Designing a minibinder for a Sulfolobus DUF3211 protein

How does a small protein grip a surface that mixes oily side chains with polar and charged groups? The target, a DUF3211 domain-containing protein from an unclassified Sulfolobus, offers a helix bearing aromatic and basic residues beside a loop of serines and aliphatic residues. Covering nonpolar surface pays, but burying a polar group without a partner costs. All structures and binding effects here are computed, not measured in a laboratory.

Target sequence: MELEKEIKVNHEITSLFKILSDPCFIIPKIFPSIKHIECKGDEFKGNGNLSILGEYDFRGRVYVGDSRIKYIYNTTKGNGTLEIEKVNVGIIKLKLEHDNGLSSYFIRFLFSSNLRKMEKELDEEIRIERIRRKI

Starting binder, 75 residues: PPGETFEERSDRFLALVVERGMPEAEAREAWSALDPGEQEAILDVVEEDEEESGELVEELRQVLRLIREIARAAQ

Co-folded model of the target and the binder:
């Protein structure tokens, strides 16, 4: 399954990429119903719970390039990647690829919902996070 | 609509599903198997895309049938 969304974010590029490459900021906005996330360097792990599909565990790593950030993850409900790319001044593109085998259409819907929420909220959430981190 | 409650939003969505041929009892059973965050996610998507919602509501009807089947199989 593939999902793409372009999002308007108007922030200084160094601060933007520092926040967008933080798994503890990004992953809770993408994965549904997270209960716990731990981040250590470029690695992350945690768990969540879906009402009818039950608990899931996840782990992954983030790779940061000049204009692209790539999250690679494995979960008990499927595996995938999230790429974040600067495509223009003030615009990033998120590309989520997820393979959950005999996939539940429900999981695709939850990811899609989270990406739509990010399109509306991410710019302001980054602004608040920059203030909290003093960057 | 301004001032609409979560229950009113849910009822409006379920009415669209019932119009598509899913029995109301089955639709409500499937809906109640979801937690509030999952319910809100569905409502947000449907409400944003209302003008092209016919295909979306049909997809969500199929999702609700699947949810009901999974919930019943877990019994």
């Amino acid at each position: 399954m593939e999902l793409e969304k372009e999002i308007k974010v108007n922030h200084e590029i160094t601060s933007l990429f520092k926040i967008l490459s933080d798994p503890c900021f990004i992953i809770p906005k993408i994965f549904p119903s997270i209960k716990h996330i731990e981040c250590k360097g470029d690695e992350f792990k945690g768990n969540g719970n879906l009402s009818i599909l039950g608990e899931y565990d996840f782990r992954g790593r983030v790779y940061v390039g000049d204009s692209r950030i790539k999250y690679i993850y494995n979960t008990t409900k499927g595996n995938g990647t999230l790429e974040i790319e600067k495509v223009n001044v003030g615009i990033i593109k998120l590309k989520l690829e997820h393979d959950n085998g005999l996939s539940s259409y429900f999981i695709r819907f939850l990811f899609s919902s989270n990406l739509r929420k990010m399109e509306k909220e991410l710019d302001e959430e980054i602004r608040i996070e920059r203030i909290r981190r003093k960057i | 609509p301004p001032g609409e409650t979560f229950e009113e939003r849910s009822d409006r969505f379920l009415a669209l599903v019932v119009e598509r041929g899913m029995p109301e009892a089955e639709a409500r059973e499937a809906w109640s198997a979801l937690d509030p965050g999952e319910q809100e996610a569905i409502l947000d998507v449907v409400e944003e895309d209302e003008e092209e919602s016919g295909e979306l509501v049909e997809e969500l009807r199929q999702v609700l049938r699947l949810i009901r089947e999974i919930a019943r199989a877990a019994q």

Trial 1. Problem: Is binding preserved, improved or reduced when D35W, A71L and A74R enter the starting binder together? Solution: Improved, by prediction. The start has no reliable placement on the target. Now binder Trp35, in a loop, lies against target Asn49, Leu50 and Ser51. On the binder's fourth helix, Leu71 meets target Ile52 and Arg74 hydrogen-bonds to that residue's backbone. The credit cannot be divided, and all three edits carry forward.

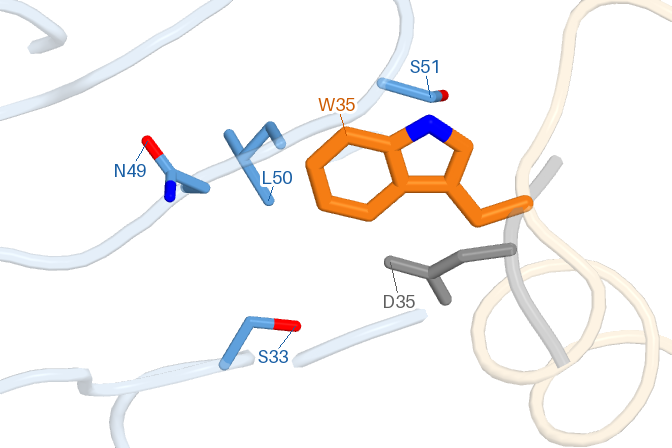
D35W beside target Asn49, Leu50 and Ser51, with the old side chain gray, the new one orange and target residues blue. The close-ups each come from a single predicted structure, whose polar contacts are dashed; only those that persist from model to model count as bonds in the text.

Trial 2. Problem: Does the L34K variant bind more tightly than the best design so far? Solution: No; predicted binding is far weaker. Binder Leu34, in the loop, rests on target Phe106, whereas the lysine variant finds no dependable arrangement. A charge probably suits this oily contact poorly. Leucine stays.

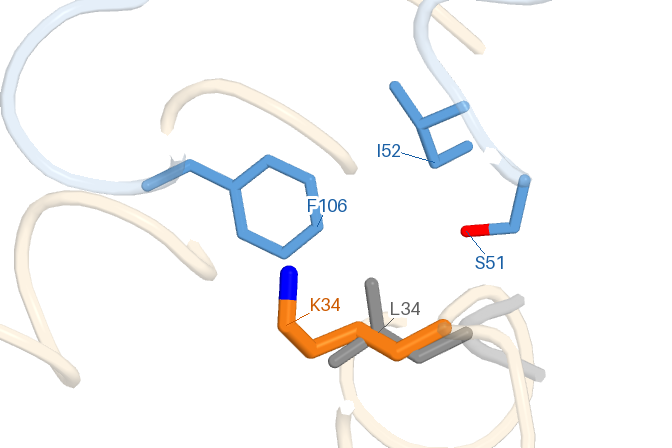
L34K overlaid on the earlier design's pose, near target Ser51, Ile52 and Phe106.

Trial 3. Problem: How would you characterise the combination of E38M, E48H and V63I? Solution: Impaired binding is predicted, with the placement uncertain. Before the edits, Glu38 on the binder's third helix hydrogen-bonds to the side chain and backbone of target Ser51, Glu48 forms a salt bridge with target Lys120, and Val63 touches target Tyr105 and Phe106. Removing two carboxylates may matter, but no edit is isolated, and none is kept.

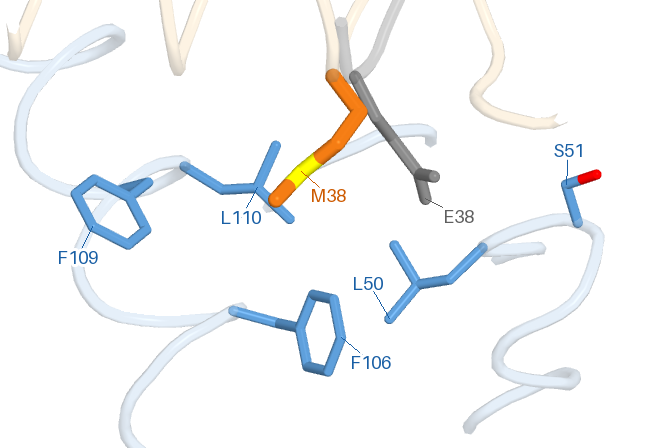
E38M near target Ser51, Phe106 and Leu110.

Trial 4. Problem: In your opinion, does I70V push affinity up or down? Solution: Neither direction, the prediction suggests. Binder Ile70 touches target Ile52, while the shorter valine makes no lasting contact. Elsewhere, binder Ala33 leaves Ile52 and Val45 gains target Ser112. The Ile70 contact seems dispensable, though the edit is not adopted.

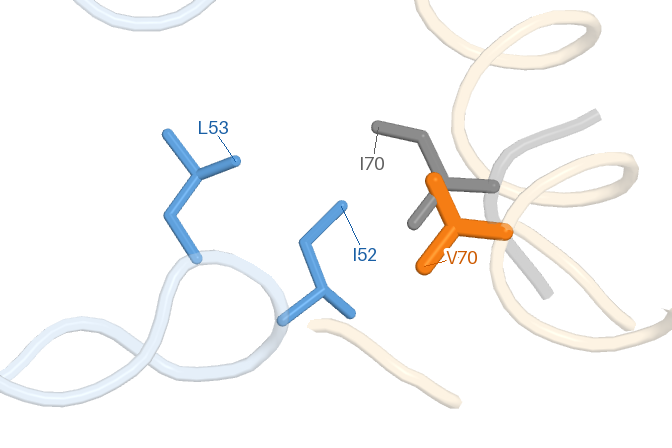
I70V near target Ile52 and Leu53.

Trial 5. Problem: Does W35L preserve, improve or reduce binding? Solution: Predicted binding is reduced. Tryptophan spans target Asn49, Leu50 and Ser51, but leucine reaches only Ser51. The binder also loses the Ala33 contact with target Ile52 and the Asp49 salt bridge to target Arg116. A broad ring probably covers this stretch better, and Trp35 remains.

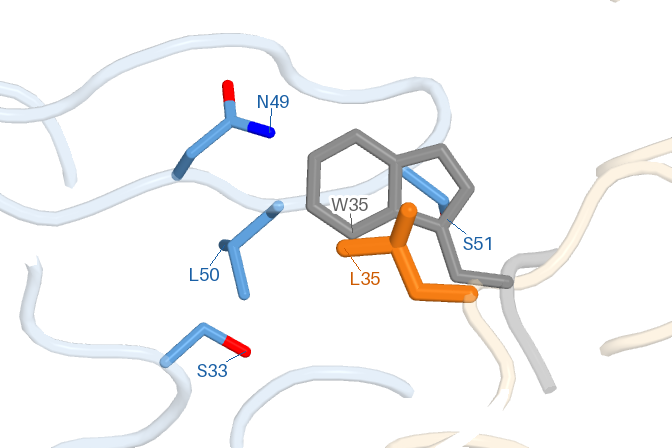
W35L beside target Asn49, Leu50 and Ser51.

Trial 6. Problem: Does a binder carrying E38Q, E48M and I70M hold on more tightly? Solution: No; modelled binding is far weaker. With no trustworthy placement, the former contacts are all in doubt: binder Glu38 with target Ser51, Glu48 with Lys120, and Ile70 with Ile52. The same two carboxylates are gone as in trial 3, which is suggestive without singling out either. All three edits are dropped.

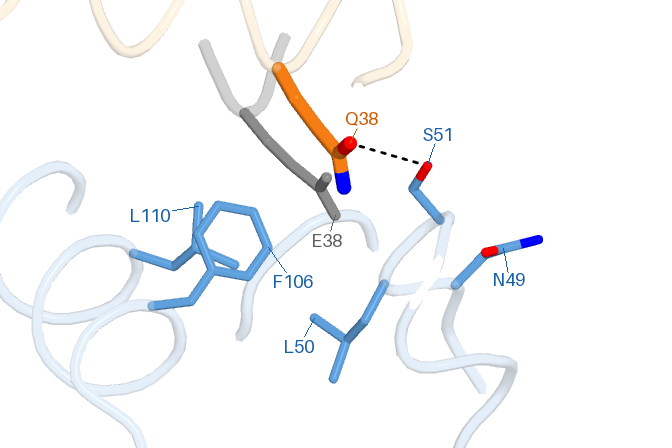
E38Q near target Leu50, Ser51 and Phe106.

Trial 7. Problem: How would you describe the effect of S10N? Solution: Greatly improved binding, as computed. Position 10, on the binder's first helix, makes no steady contact with the target as either residue. Elsewhere, binder Val45 gains target Ser112 and Glu48 settles against Arg116, while Ala33 leaves Ile52 and Asp49 loses its bridge to Arg116. These shifts do not clearly explain the gain. Asn10 joins the best design so far.

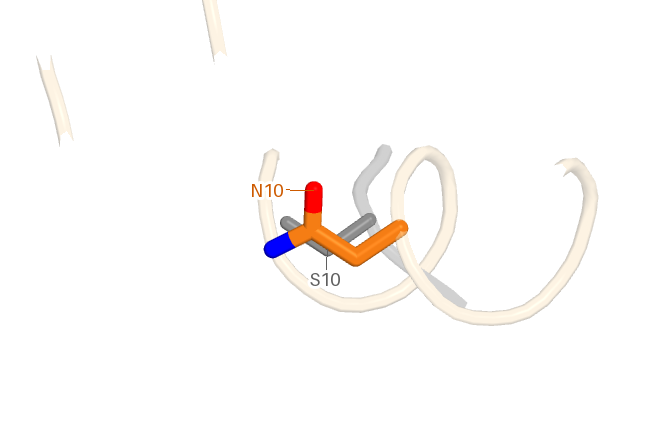
S10N, with no target residue close enough to draw.

Trial 8. Problem: Would you expect E59L to move affinity up or down? Solution: Predicted affinity stays about level. Glu59, on the binder's fourth helix, lies against target Tyr105 and Phe109 and forms a salt bridge with Arg108. Leucine keeps both aromatic contacts but gives up the bridge, and binder Leu56 leaves Phe109. Packing may matter more than charge here. Glu59 is retained.

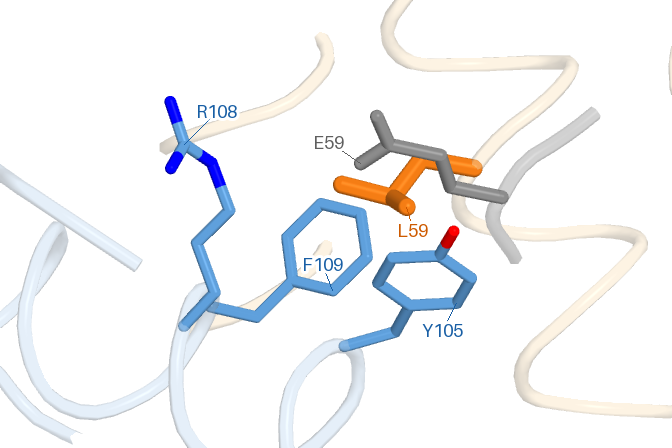
E59L beside target Tyr105, Arg108 and Phe109.

Trial 9. Problem: Is binding preserved, improved or reduced following L34Q? Solution: Reduced, in the model. Glutamine keeps leucine's contact with target Phe106 and adds Ile52, while binder Ile67 gains Phe106 and Ile42 loses it. Touching more residues need not help: a polar amide is probably a poor partner for these nonpolar side chains, as lysine seems to be. Leucine stays.

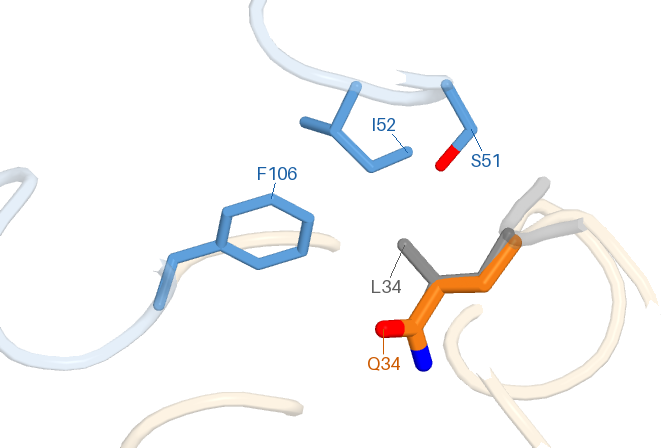
L34Q near target Ile52 and Phe106.

Trial 10. Problem: Does the E38L variant bind more tightly than the best design so far? Solution: No; it is predicted to bind far more weakly. Leucine touches target Phe106 and Leu110 but cannot make glutamate's two hydrogen bonds to Ser51. Binder Trp35 trades target Asn49 for Leu53, and Val45 loses Ser112 and Ser113. New contacts, including a hydrogen bond from binder Glu59 to target Tyr105, apparently cannot replace the polar anchor. The edit is discarded.

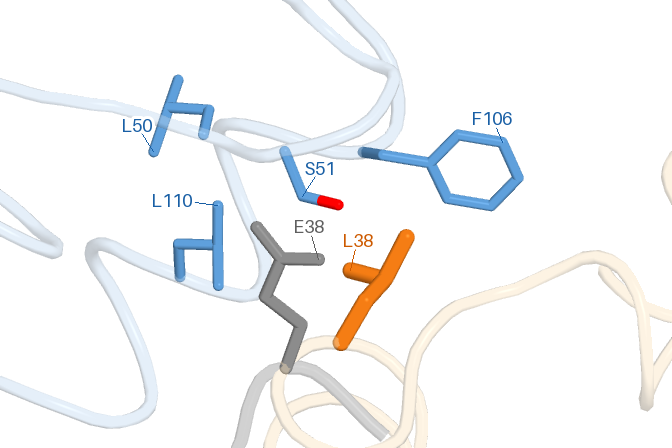
E38L near target Ser51, Phe106 and Leu110.

Trial 11. Problem: How would you characterise the outcome of E38G? Solution: Severely impaired binding is predicted, with no reliable docking. Glycine has no side chain to bond with target Ser51 or lean on Leu110, and it may also loosen the binder's helix. Glu38 stays.

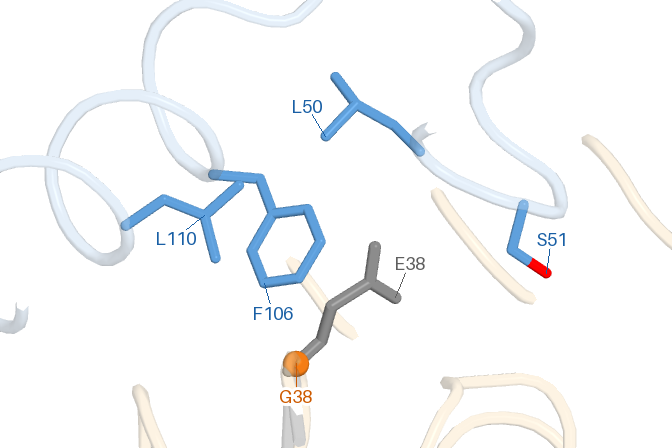
E38G near target Leu50, Ser51 and Leu110.

Trial 12. Problem: Which way does E38F push affinity? Solution: Sharply down, by prediction, and the placement becomes uncertain. Phenylalanine offers nonpolar surface to the pocket by target Leu110, but cannot accept glutamate's hydrogen bonds from Ser51. Bulk appears to be no substitute for those bonds, and the edit is dropped.

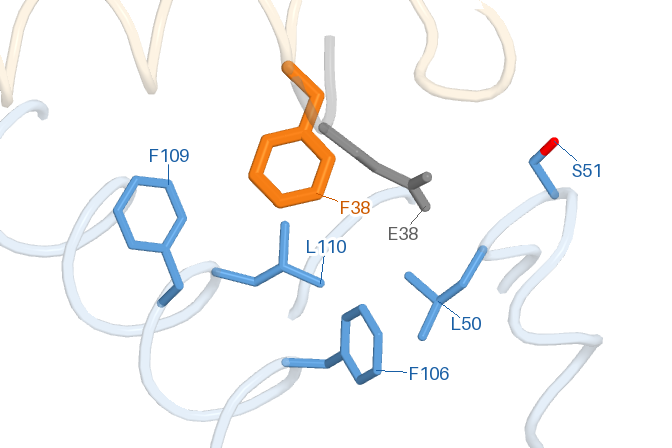
E38F near target Ser51, Phe106, Phe109 and Leu110.

Trial 13. Problem: Does Q62Y leave binding preserved, improved or reduced? Solution: Computed binding is reduced. Gln62, on the binder's fourth helix, rests on target Tyr105, whereas tyrosine finds no steady partner. Binder Glu59 also leaves Tyr105, Ile42 leaves Phe106, and Glu48 no longer lies against Arg116, although Ala33 and Val45 gain contacts. The ring may unsettle its neighbours' packing. Gln62 remains.

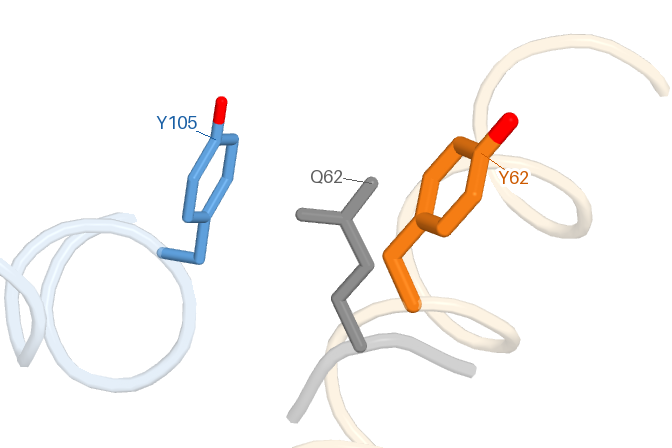
Q62Y near target Tyr105.

Trial 14. Problem: Does L34G give tighter binding? Solution: No; predicted binding is far weaker, and no convincing arrangement emerges. Glycine removes the side chain that meets target Phe106 and may make the binder's loop floppier. Together with the lysine and glutamine results, this suggests a need for nonpolar bulk. Leu34 is kept.

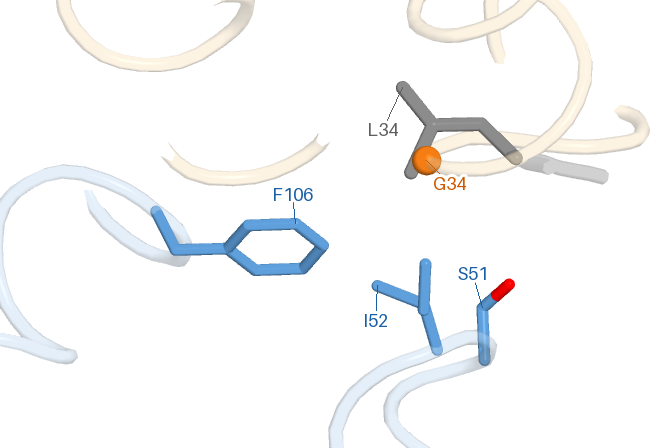
L34G near target Ser51, Ile52 and Phe106.

Trial 15. Problem: How would you describe binding after E38D? Solution: Greatly impaired, the model predicts, with no settled position on the target. Aspartate keeps the charge but is one methylene shorter, so it probably cannot reach target Ser51 as glutamate does. Both reach and hydrogen bonding seem necessary, and Glu38 stays.

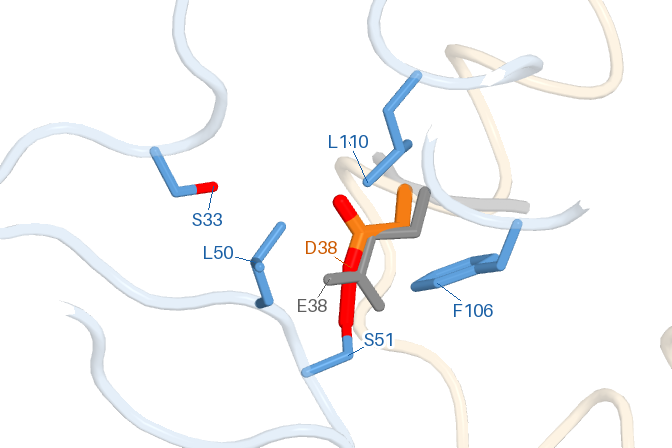
E38D near target Leu50, Ser51 and Leu110.

Trial 16. Problem: In your view, does I67T send affinity up or down? Solution: Strongly up, by prediction. On the binder's fourth helix, threonine touches target Ile52 just as isoleucine does, while binder Glu59 loses its salt bridge to target Arg108. A smaller side chain might fit more comfortably, but the contacts do not account for the gain. Thr67 carries forward.

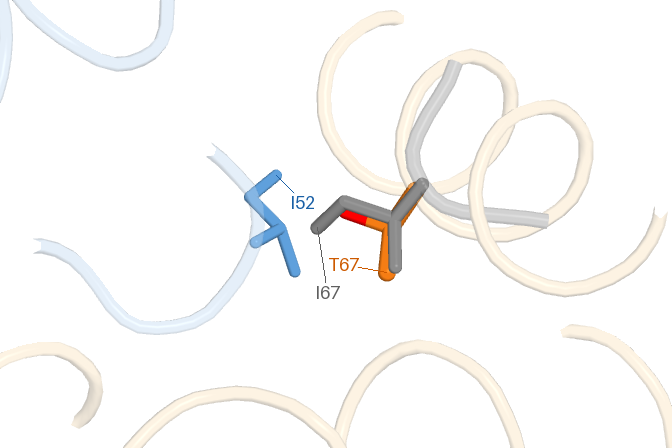
I67T beside target Ile52.

Trial 17. Problem: Is binding preserved, improved or reduced following I42W? Solution: Greatly reduced, as modelled. Ile42, on the binder's third helix, nestles against target Phe106 and Phe109, while the tryptophan variant has no credible placement. The large ring probably crowds this spot, so isoleucine stays.

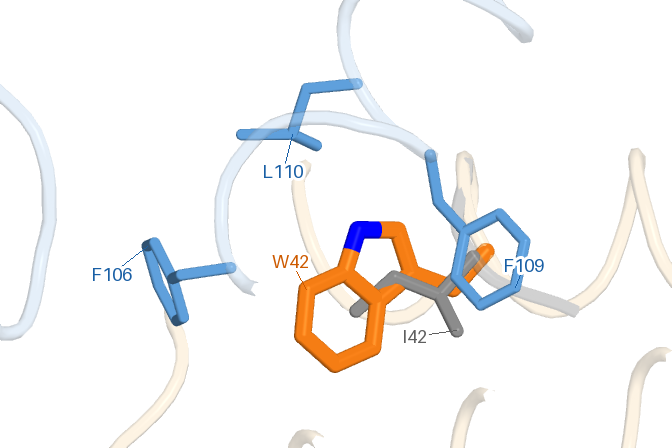
I42W near target Phe106, Phe109 and Leu110.

The overall best design comes from trial 16 and carries S10N, D35W, I67T, A71L and A74R. Its interface is confidently modelled, and its predicted binding is far better than that of the start.

Final binder: PPGETFEERNDRFLALVVERGMPEAEAREAWSALWPGEQEAILDVVEEDEEESGELVEELRQVLRLTREILRARQ

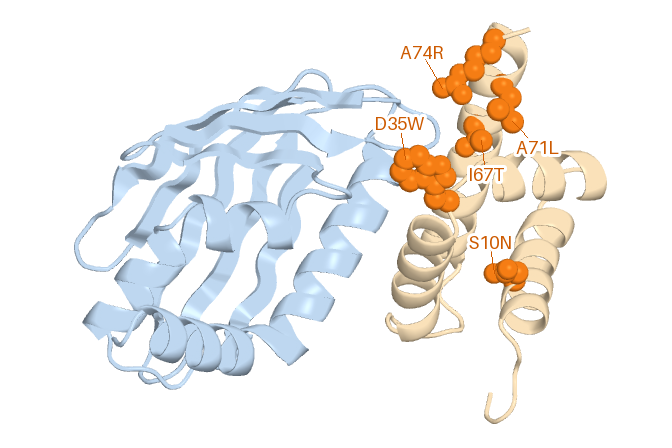
The final complex, with the target pale blue, the binder pale orange and side chains that differ from the start as orange spheres.

What does this target want? At its loop, the predictions favor binder Glu38 hydrogen-bonded to target Ser51, a broad Trp35 over target Asn49 to Ser51, and a nonpolar Leu34 against target Ile52 and Phe106. Binder Thr67 and Ile70 also meet Ile52, and Arg74 bonds to its backbone.

Along the target's helix, they favor moderately sized aliphatic residues: binder Ile42, Val45, Val46, Leu60 and Val63 gather around target Phe109, with Ile42 and Val63 also reaching Phe106. Binder Gln62 rests on target Tyr105, and Glu48 pairs with target Arg116 and Lys120, though Glu48 is never tested alone. Positions 59 and 70 tolerate leucine and valine respectively, while Asn10 and Thr67 are favored for reasons that remain unclear.

The predictions argue against replacing Glu38, even with aspartate, against charged or polar residues or glycine at 34, against shrinking Trp35 to leucine, and against large rings at 42 or 62.